Q: The target is a HEPN domain-containing protein from Thermoplasmata: MVEKKATSYSVEDAIKIADEIMKLGKDKKYNLGAFIHGLIFAQEYAIYSYKVPQQQIAIIKRDCHKYFKNINNQKKP

The starting nanobody, numbered sequentially along its chain, is: DVQLVESGGGLVQPGGSLRLSCAASESTVSDYAMAWYRQGPGEQRELVAVILTLGHTLYADSVKGRFTISRDNAKNMVYLLMSNLRPEDTAVYYCNRLKGEPWGQGTQVTVSS

Predicted starting complex, target first:
């Protein structure tokens, strides 16, 4: 069996990148609203620039929502 | 690079609790996403819990509701509070930056009757 890994990434890679971006925003002390709006602009710009298919975007968003659901569970007694 | 030393493992009965500790040598843990991983016998190392730079936490489905990752930036420490332990939680537990290297020796957790 031949395994093809040259261009793949893991969800951990994406989480690390997202955390680095959030740290940048904290370190630069951006206004929170401007930062969130800027992140959405950057997402749209990347989608346009790299011609990302809508179906792939939908899959990625679903995966991201799954991970963020875990945040609320740590508050249970 | 930062040295990370895991401790707090041991033998515990099912349903028991343990708190693992991770001491960082020279860097602050506040600058990076920090994570706990585990590796059972003959298995690949898997991500268990993450604490992000801004304090949000993420957990593997298998440990949600039972494990809590936390951090003390003043002490350069990361913790994993494990509750309601099960035999399948038996593994060597490692602390690292998310996607970080190298790995420490880890700390053994064994859950057995």
């Amino acid at each position: 069996m031949v395994e093809k890994k040259a261009t793949s990434y893991s969800v951990e890679d994406a989480i690390k990148i997202a955390d680095e971006i959030m740290k940048l925003g904290k370190d630069k002390k951006y206004n929170l609203g401007a930062f969130i709006h800027g992140l959405i602009f950057a997402q749209e710009y990347a989608i346009y620039s790299y011609k990302v298919p809508q179906q792939q975007i939908a899959i990625i968003k679903r995966d991201c929502h799954k991970y963020f659901k875990n945040i609320n569970n740590q508050k249970k007694p | 690079d930062v040295q990370l030393v895991e401790s707090g493992g041991g033998l515990v009965q099912p349903g028991g609790s343990l708190r693992l500790s991770c001491a960082a040598s020279e860097s602050t843990v506040s600058d990076y996403a920090m994570a706990w991983y585990r590796q059972g016998p003959g298995e690949q190392r898997e991500l268990v819990a993450v604490i992000l730079t801004l304090g949000h936490t993420l957990y593997a489905d298998s440990v949600k509701g039972r494990f809590t990752i936390s951090r003390d930036n003043a002490k350069n420490m990361v913790y994993l509070l494990m509750s309601n332990l099960r035999p399948e939680d038996t593994a060597v537990y490692y602390c690292n930056r998310l996607k970080g290297e190298p790995w420490g020796q880890g700390t053994q957790v064994t859950v057995s009757s």

A: All structures and binding effects here are computed predictions, not measurements.

Q: The first step changes the binder's Leu52 to Tyr in CDR2 and Leu98 to Lys in CDR3. Leu52 rests against the target's Asp19, and Leu98 against its Glu12, Ile15 and Lys16. Would swapping the starting design for this variant improve our hit?

A: No, a predicted setback, so the start remains the running best. No reliable binding arrangement emerges, and the two substitutions' effects cannot be separated.

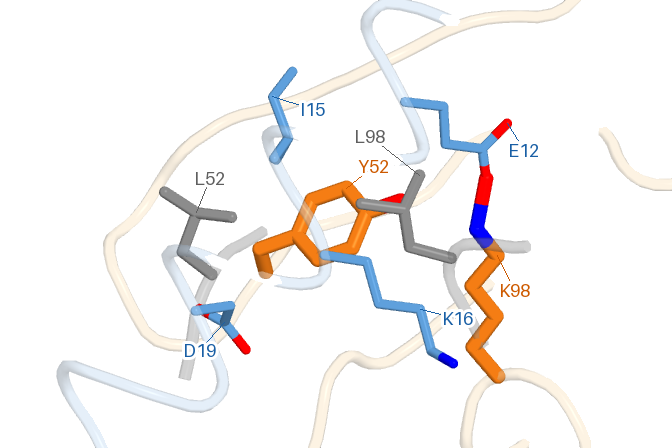
Leu52 to Tyr and Leu98 to Lys near target Glu12, Ile15, Lys16 and Asp19, with old side chains gray, new ones orange and target residues blue. Dashes in these pictures mark polar contacts in a single prediction; the discussion ignores those that don't recur across predictions.

Q: Next come Leu52 to Ala and Thr53 to Tyr. Thr53, also in CDR2, hydrogen-bonds to the target's Asp19 through both backbone and side chain, and touches its Lys23. Would this pair be a step backward?

A: Yes, predicted binding worsens, and the complex is again uncertain. Shrinking one residue while enlarging its neighbor may spoil the fit around Asp19, though either could be responsible.

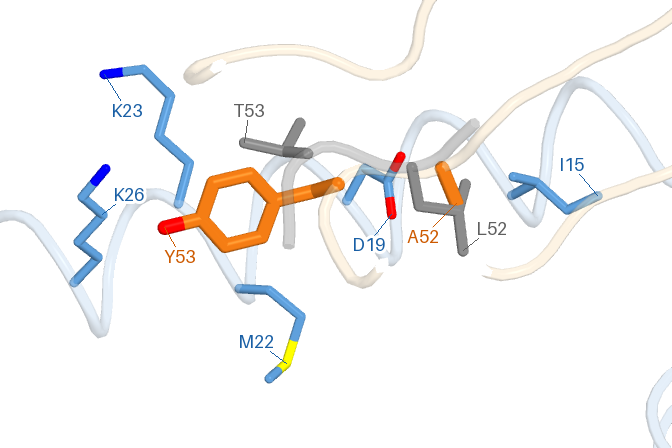
Leu52 to Ala and Thr53 to Tyr near target Asp19, Met22 and Lys23.

Q: The binder's His56, in CDR2, only grazes the target's Ile71. Does His56 to Val reduce binding?

A: No, it increases predicted binding and becomes the running best. Valine also just brushes Ile71. Binder Thr53 gains packing on target Asp19 while Ala33 loses it, and binder Asp31 and Thr53 stop touching target Lys23. A nonpolar neighbor may suit Ile71, but the contacts don't explain the gain.

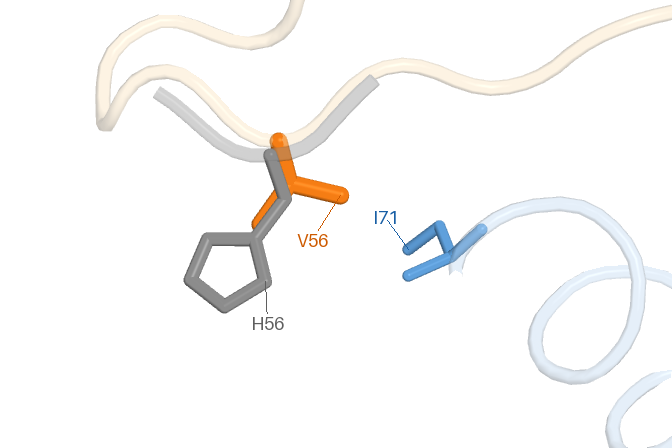
His56 to Val beside target Ile71.

Q: Now Thr53 to Leu, where threonine hydrogen-bonds to and lies against the target's Asp19. Would this make a better hit than the running best?

A: No, a large predicted setback, with no dependable placement on the target. Leucine is bulkier and has no hydroxyl, so it probably cannot partner the aspartate's carboxylate.

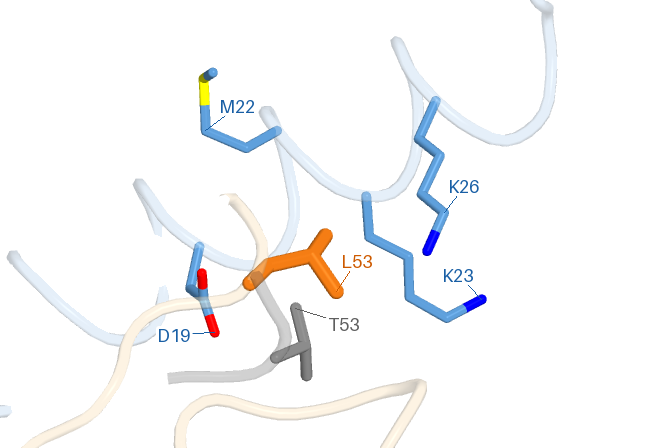
Thr53 to Leu near target Asp19, Met22, Lys23 and Lys26.

Q: In CDR2, Leu58 contacts the target's Ile15, Tyr67 and Ile71, while Tyr59 skims its Asn70 and Gln74. Would Leu58 to Trp with Tyr59 to Trp set the binder back?

A: No, a predicted step forward, and both carry on. Trp58 hydrogen-bonds to the backbone of target Tyr67 and lies against Tyr67, Asn70 and Ile71. Trp59 bonds through its backbone to Asn70 and covers Asn70 and Asn72.

Elsewhere, binder Thr57 gains a backbone bond with target Asn72 and binder Asp31 a salt bridge with target Lys23, while binder Tyr37 lets go of target Glu12. The broad rings probably help seat CDR2 along the end of a target helix and the following loop, though neither earns the credit alone.

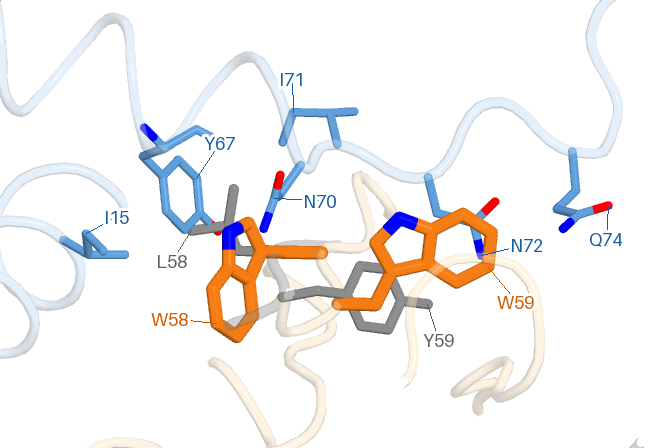
Leu58 to Trp and Tyr59 to Trp near target Tyr67, Asn70, Ile71 and Asn72.

Q: The binder's Leu52 still packs only against the target's Asp19. Does Leu52 to Trp weaken binding?

A: No, predicted binding strengthens, giving a new running best. Trp52 reaches target Ile15, Ala18, Asp19, Tyr67 and Phe68, and hydrogen-bonds to Tyr67. Binder Tyr37 regains its bond to target Glu12, although Asp31 loses its salt bridge. The indole seems to fill a largely hydrophobic patch between helices that leucine cannot span.

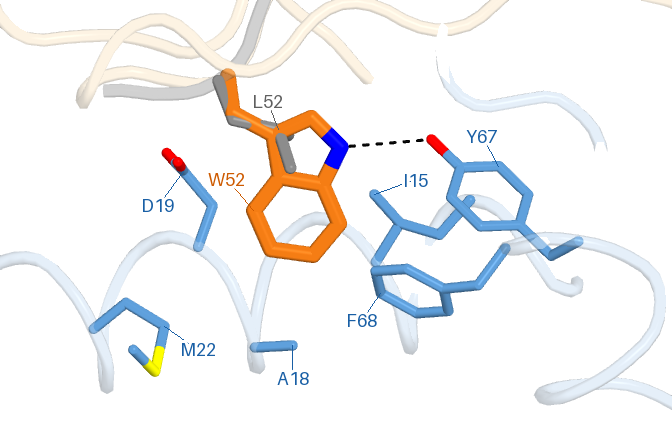
Leu52 to Trp among target Ile15, Ala18, Asp19, Tyr67 and Phe68.

Q: The binder's Leu98 sits against the target's Glu12, Ile15 and Lys16. Would adopting Leu98 to Asp improve our hit?

A: No, the prediction is a major setback, without a trustworthy complex. Although Lys16 offers an opposite charge, aspartate would also face acidic Glu12 and nonpolar Ile15. This spot probably needs hydrophobic packing, consistent with the earlier pair containing Lys98.

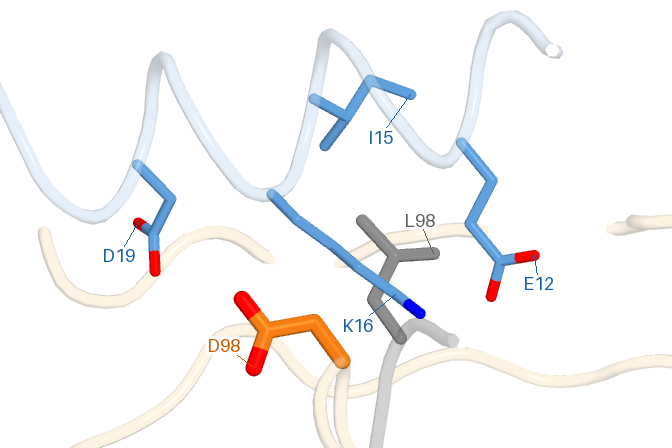
Leu98 to Asp near target Glu12, Ile15, Lys16 and Asp19.

Q: Next are Ser30 to Lys, at a CDR1 position with no lasting target contact, and Leu98 to Ile, against those same three target residues. Would this be a step backward?

A: No, a predicted advance, and both join the running best. Lys30 makes no consistent contact either, and Ile98 touches what leucine did. Isoleucine preserves the nonpolar character, but the contacts reveal neither why the pair helps nor which substitution matters.

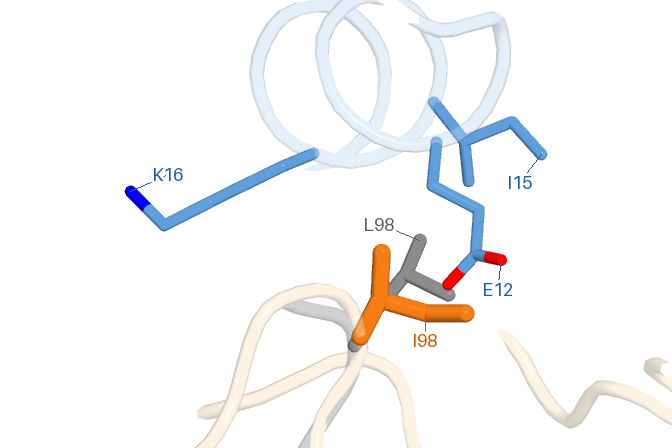
Leu98 to Ile against target Glu12, Ile15 and Lys16.

Q: The binder's Thr53 bonds to the target's Asp19 and touches its Lys23. Does Thr53 to Lys reduce binding?

A: Yes, predicted binding falls sharply, and no convincing arrangement is found. Lysine could in principle pair with Asp19, but it is probably too long to replace threonine's close hydrogen bond, and it brings positive charge near Lys23.

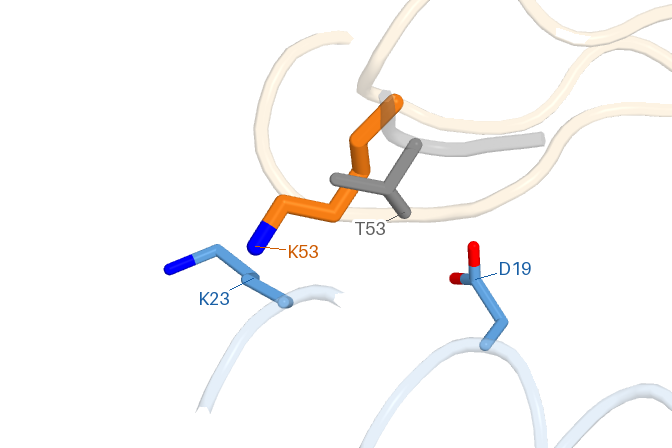
Thr53 to Lys, laid onto the earlier design's pose, near target Asp19 and Lys23.

Q: The binder's Tyr32, in CDR1, has only glancing contact with the target's Asp19. Would switching to Tyr32 to Lys give a better hit?

A: No, it's predicted to be a lateral change, so tyrosine stays. Lysine is just as peripheral and forms no salt bridge, suggesting that this side chain contributes little.

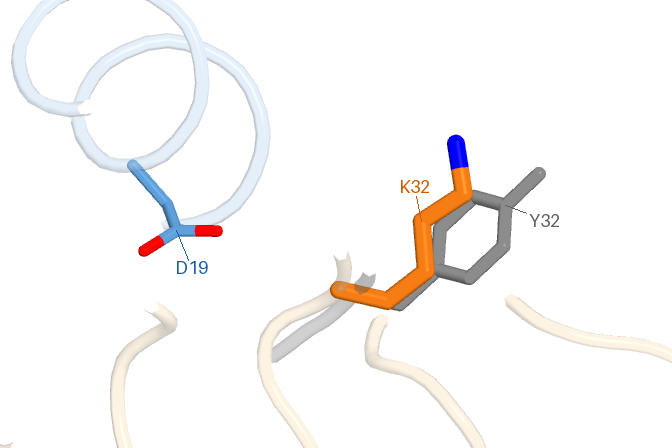
Tyr32 to Lys near target Asp19.

Q: The binder's Trp52 spans the target's Ile15, Ala18, Asp19, Tyr67 and Phe68. Would Trp52 to Met be a step backward?

A: Yes, predicted binding worsens greatly. Methionine keeps only Ile15 and Asp19, and the hydrogen bond to Tyr67 goes. Binder Thr57, Lys64 and Ile98 also lose contacts with target Asn72, Asn70 and Ile15, respectively. A slim, flexible chain apparently cannot substitute for the broad ring.

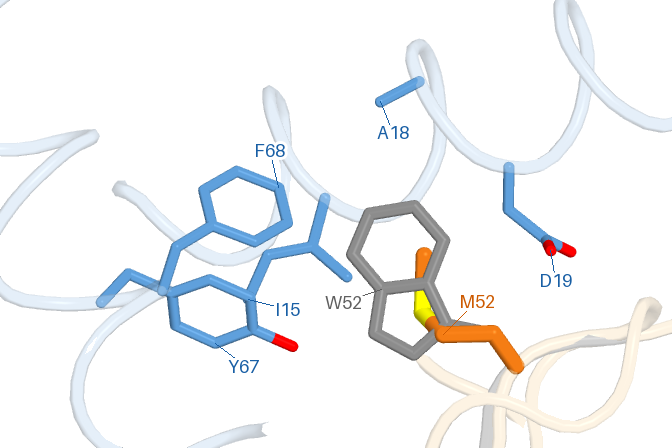
Trp52 to Met among target Ile15, Ala18, Asp19, Tyr67 and Phe68.

Q: Does Trp52 to Leu, restoring the original residue at that same patch, reduce binding?

A: Yes, it reduces predicted binding, so tryptophan stays. Leucine reaches only target Asp19, again suggesting an underfilled patch. The contacts don't explain why methionine, which touches more, suffers the larger drop.

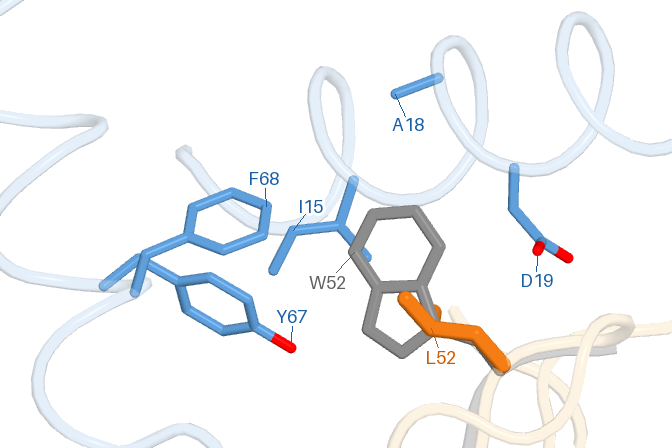
Trp52 to Leu among target Ile15, Ala18, Asp19, Tyr67 and Phe68.

Q: Now Thr57 to Ser and Ile98 to Met. Thr57, in CDR2, makes two hydrogen bonds to the backbone of the target's Asn72, and Ile98 meets its Glu12, Ile15 and Lys16. Would this variant improve on the running best?

A: No, a sideways move in the predictions, and neither is kept. Serine retains both bonds, presumably because it retains a hydroxyl. Met98 keeps the packing and adds a backbone bond to Lys16, but binder Lys99 loses its contacts with target Glu12 and Asp13, including a salt bridge. Gains and losses may cancel.

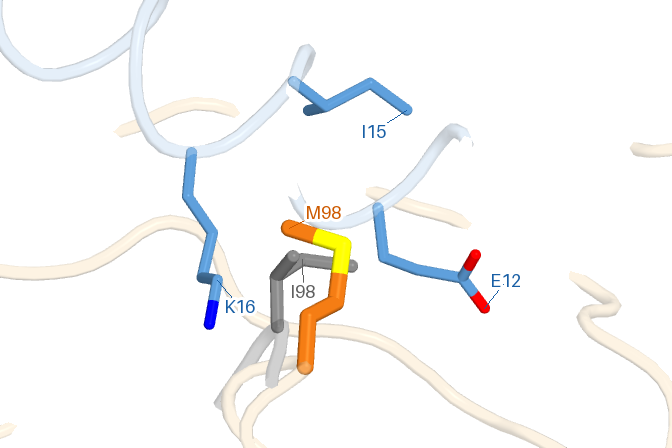
Ile98 to Met against target Glu12, Ile15 and Lys16.

Q: Thr53 to Leu comes up again, now with Trp52 next door and threonine still bonded to the target's Asp19 and touching its Lys23. Would it be a step backward here?

A: Yes, predicted binding is much worse, again with no settled complex. The added packing nearby apparently cannot compensate for losing the small polar residue.

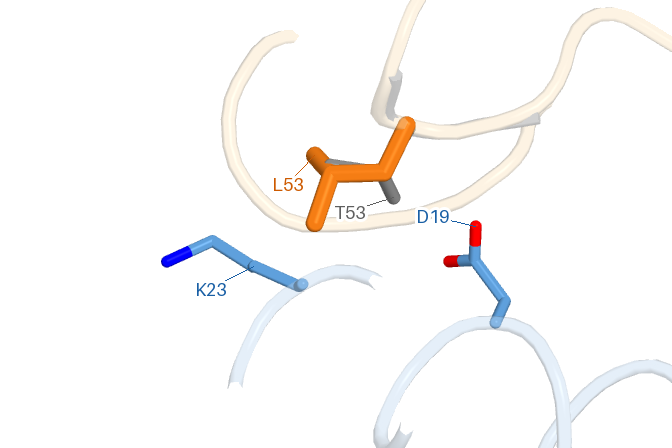
Thr53 to Leu, laid onto the earlier design's pose, near target Asp19 and Lys23.

Q: The binder's Lys99, in CDR3, lies against the target's Glu12, Asp13 and Lys16 and forms a salt bridge with Asp13. Does Lys99 to Leu lower binding?

A: Yes, it is predicted to lower it substantially. Leucine touches the same three residues but cannot make the salt bridge. In the binder's framework, Tyr37 also loses packing on target Glu12, and Lys64 lets go of target Asn70. Charge pairing at this acidic spot seems to matter more than contact alone.

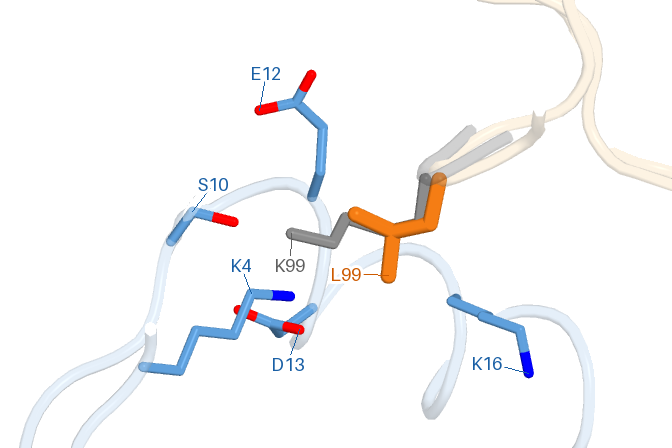
Lys99 to Leu near target Glu12, Asp13 and Lys16.

Q: Next is Tyr32 to Lys with Thr53 to Ile. Tyr32 brushes the target's Asp19, while Thr53 hydrogen-bonds to it. Would trading the running best for this pair improve our hit?

A: No, a severe predicted setback, with the binder's placement unresolved. Lys32 alone changes little, so Ile53 is the likely cause. Isoleucine branches as threonine does, but is larger and lacks the hydroxyl.

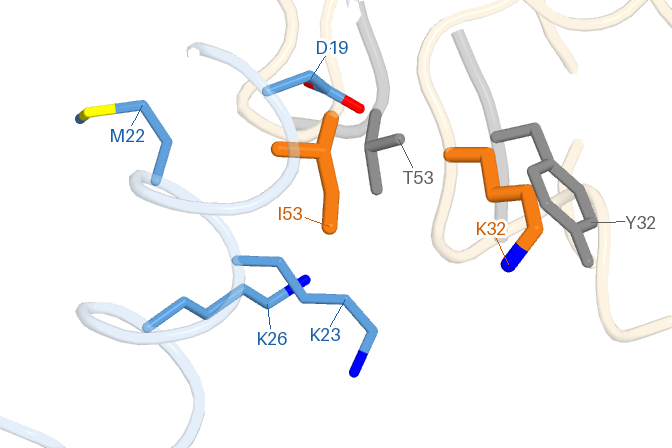
Tyr32 to Lys and Thr53 to Ile near target Asp19, Met22 and Lys23.

Q: The binder's Trp59 covers the target's Asn70 and Asn72, with two backbone hydrogen bonds to Asn70. Would reverting Trp59 to Tyr be a step backward?

A: Yes, predicted binding weakens. Tyrosine keeps one bond to Asn70 and loses the packing. This isolates a contribution from Trp59, whose larger ring probably also helps align the two backbones.

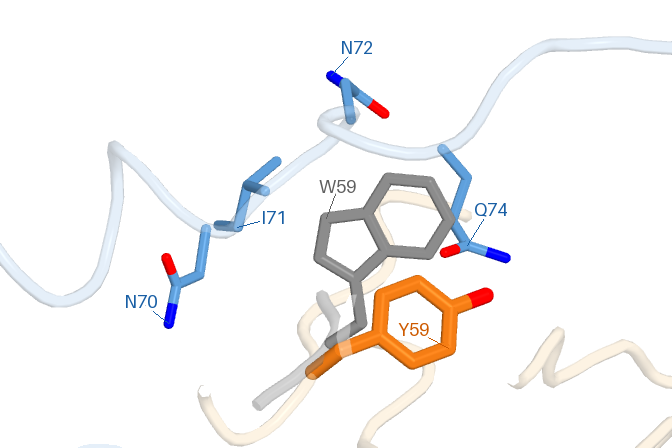
Trp59 to Tyr near target Asn70, Ile71, Asn72 and Gln74.

Q: The binder's Thr57 bonds twice to the backbone of the target's Asn72. Does Thr57 to Leu reduce binding?

A: Yes, predicted binding declines. Leucine loses both bonds and leans on target Gln74 instead, while binder Lys64 loses packing on target Asn70. Since serine preserves those bonds, a small hydroxyl-bearing side chain appears to suit this loop.

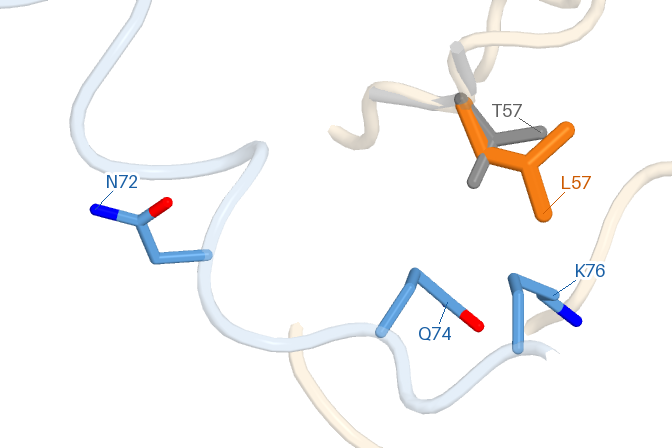
Thr57 to Leu near target Asn72, Gln74 and Lys76.

Q: Which design comes out best overall?

A: The one carrying Ser30 to Lys, Leu52 to Trp, His56 to Val, Leu58 to Trp, Tyr59 to Trp and Leu98 to Ile. It is predicted to bind far better than the start, with moderate confidence in the modelled interface: DVQLVESGGGLVQPGGSLRLSCAASESTVKDYAMAWYRQGPGEQRELVAVIWTLGVTWWADSVKGRFTISRDNAKNMVYLLMSNLRPEDTAVYYCNRIKGEPWGQGTQVTVSS

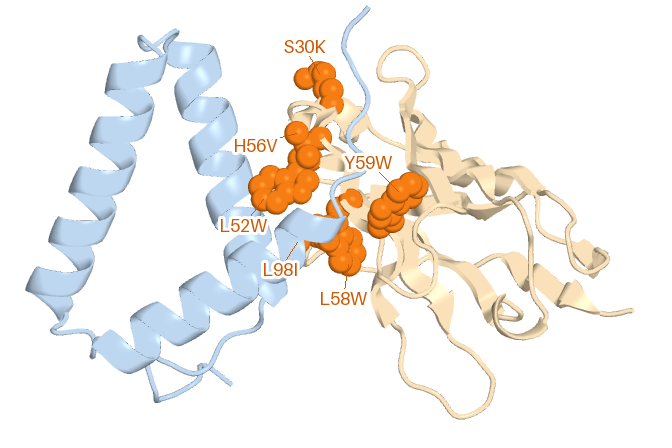
The whole final complex, with the target pale blue, the binder pale orange and side chains that differ from the start as orange spheres.

Q: What does this target want from a binder?

A: The predictions favor an interface carried mainly by CDR2. Tryptophan at binder position 52 fills the patch around target Ile15, Tyr67 and Phe68, while tryptophans at 58 and 59 cover the stretch from target Tyr67 to Asn72. Small hydroxyl-bearing residues supply hydrogen bonds, Thr53 to target Asp19 and Thr57 to the backbone of target Asn72. In CDR3, they favor a nonpolar residue at 98 against target Ile15, and lysine at 99 to pair with target Asp13.

They disfavor shrinking Trp52 or Trp59, putting bulkier residues at 53 or 57, placing a charge at 98, and removing the charge at 99.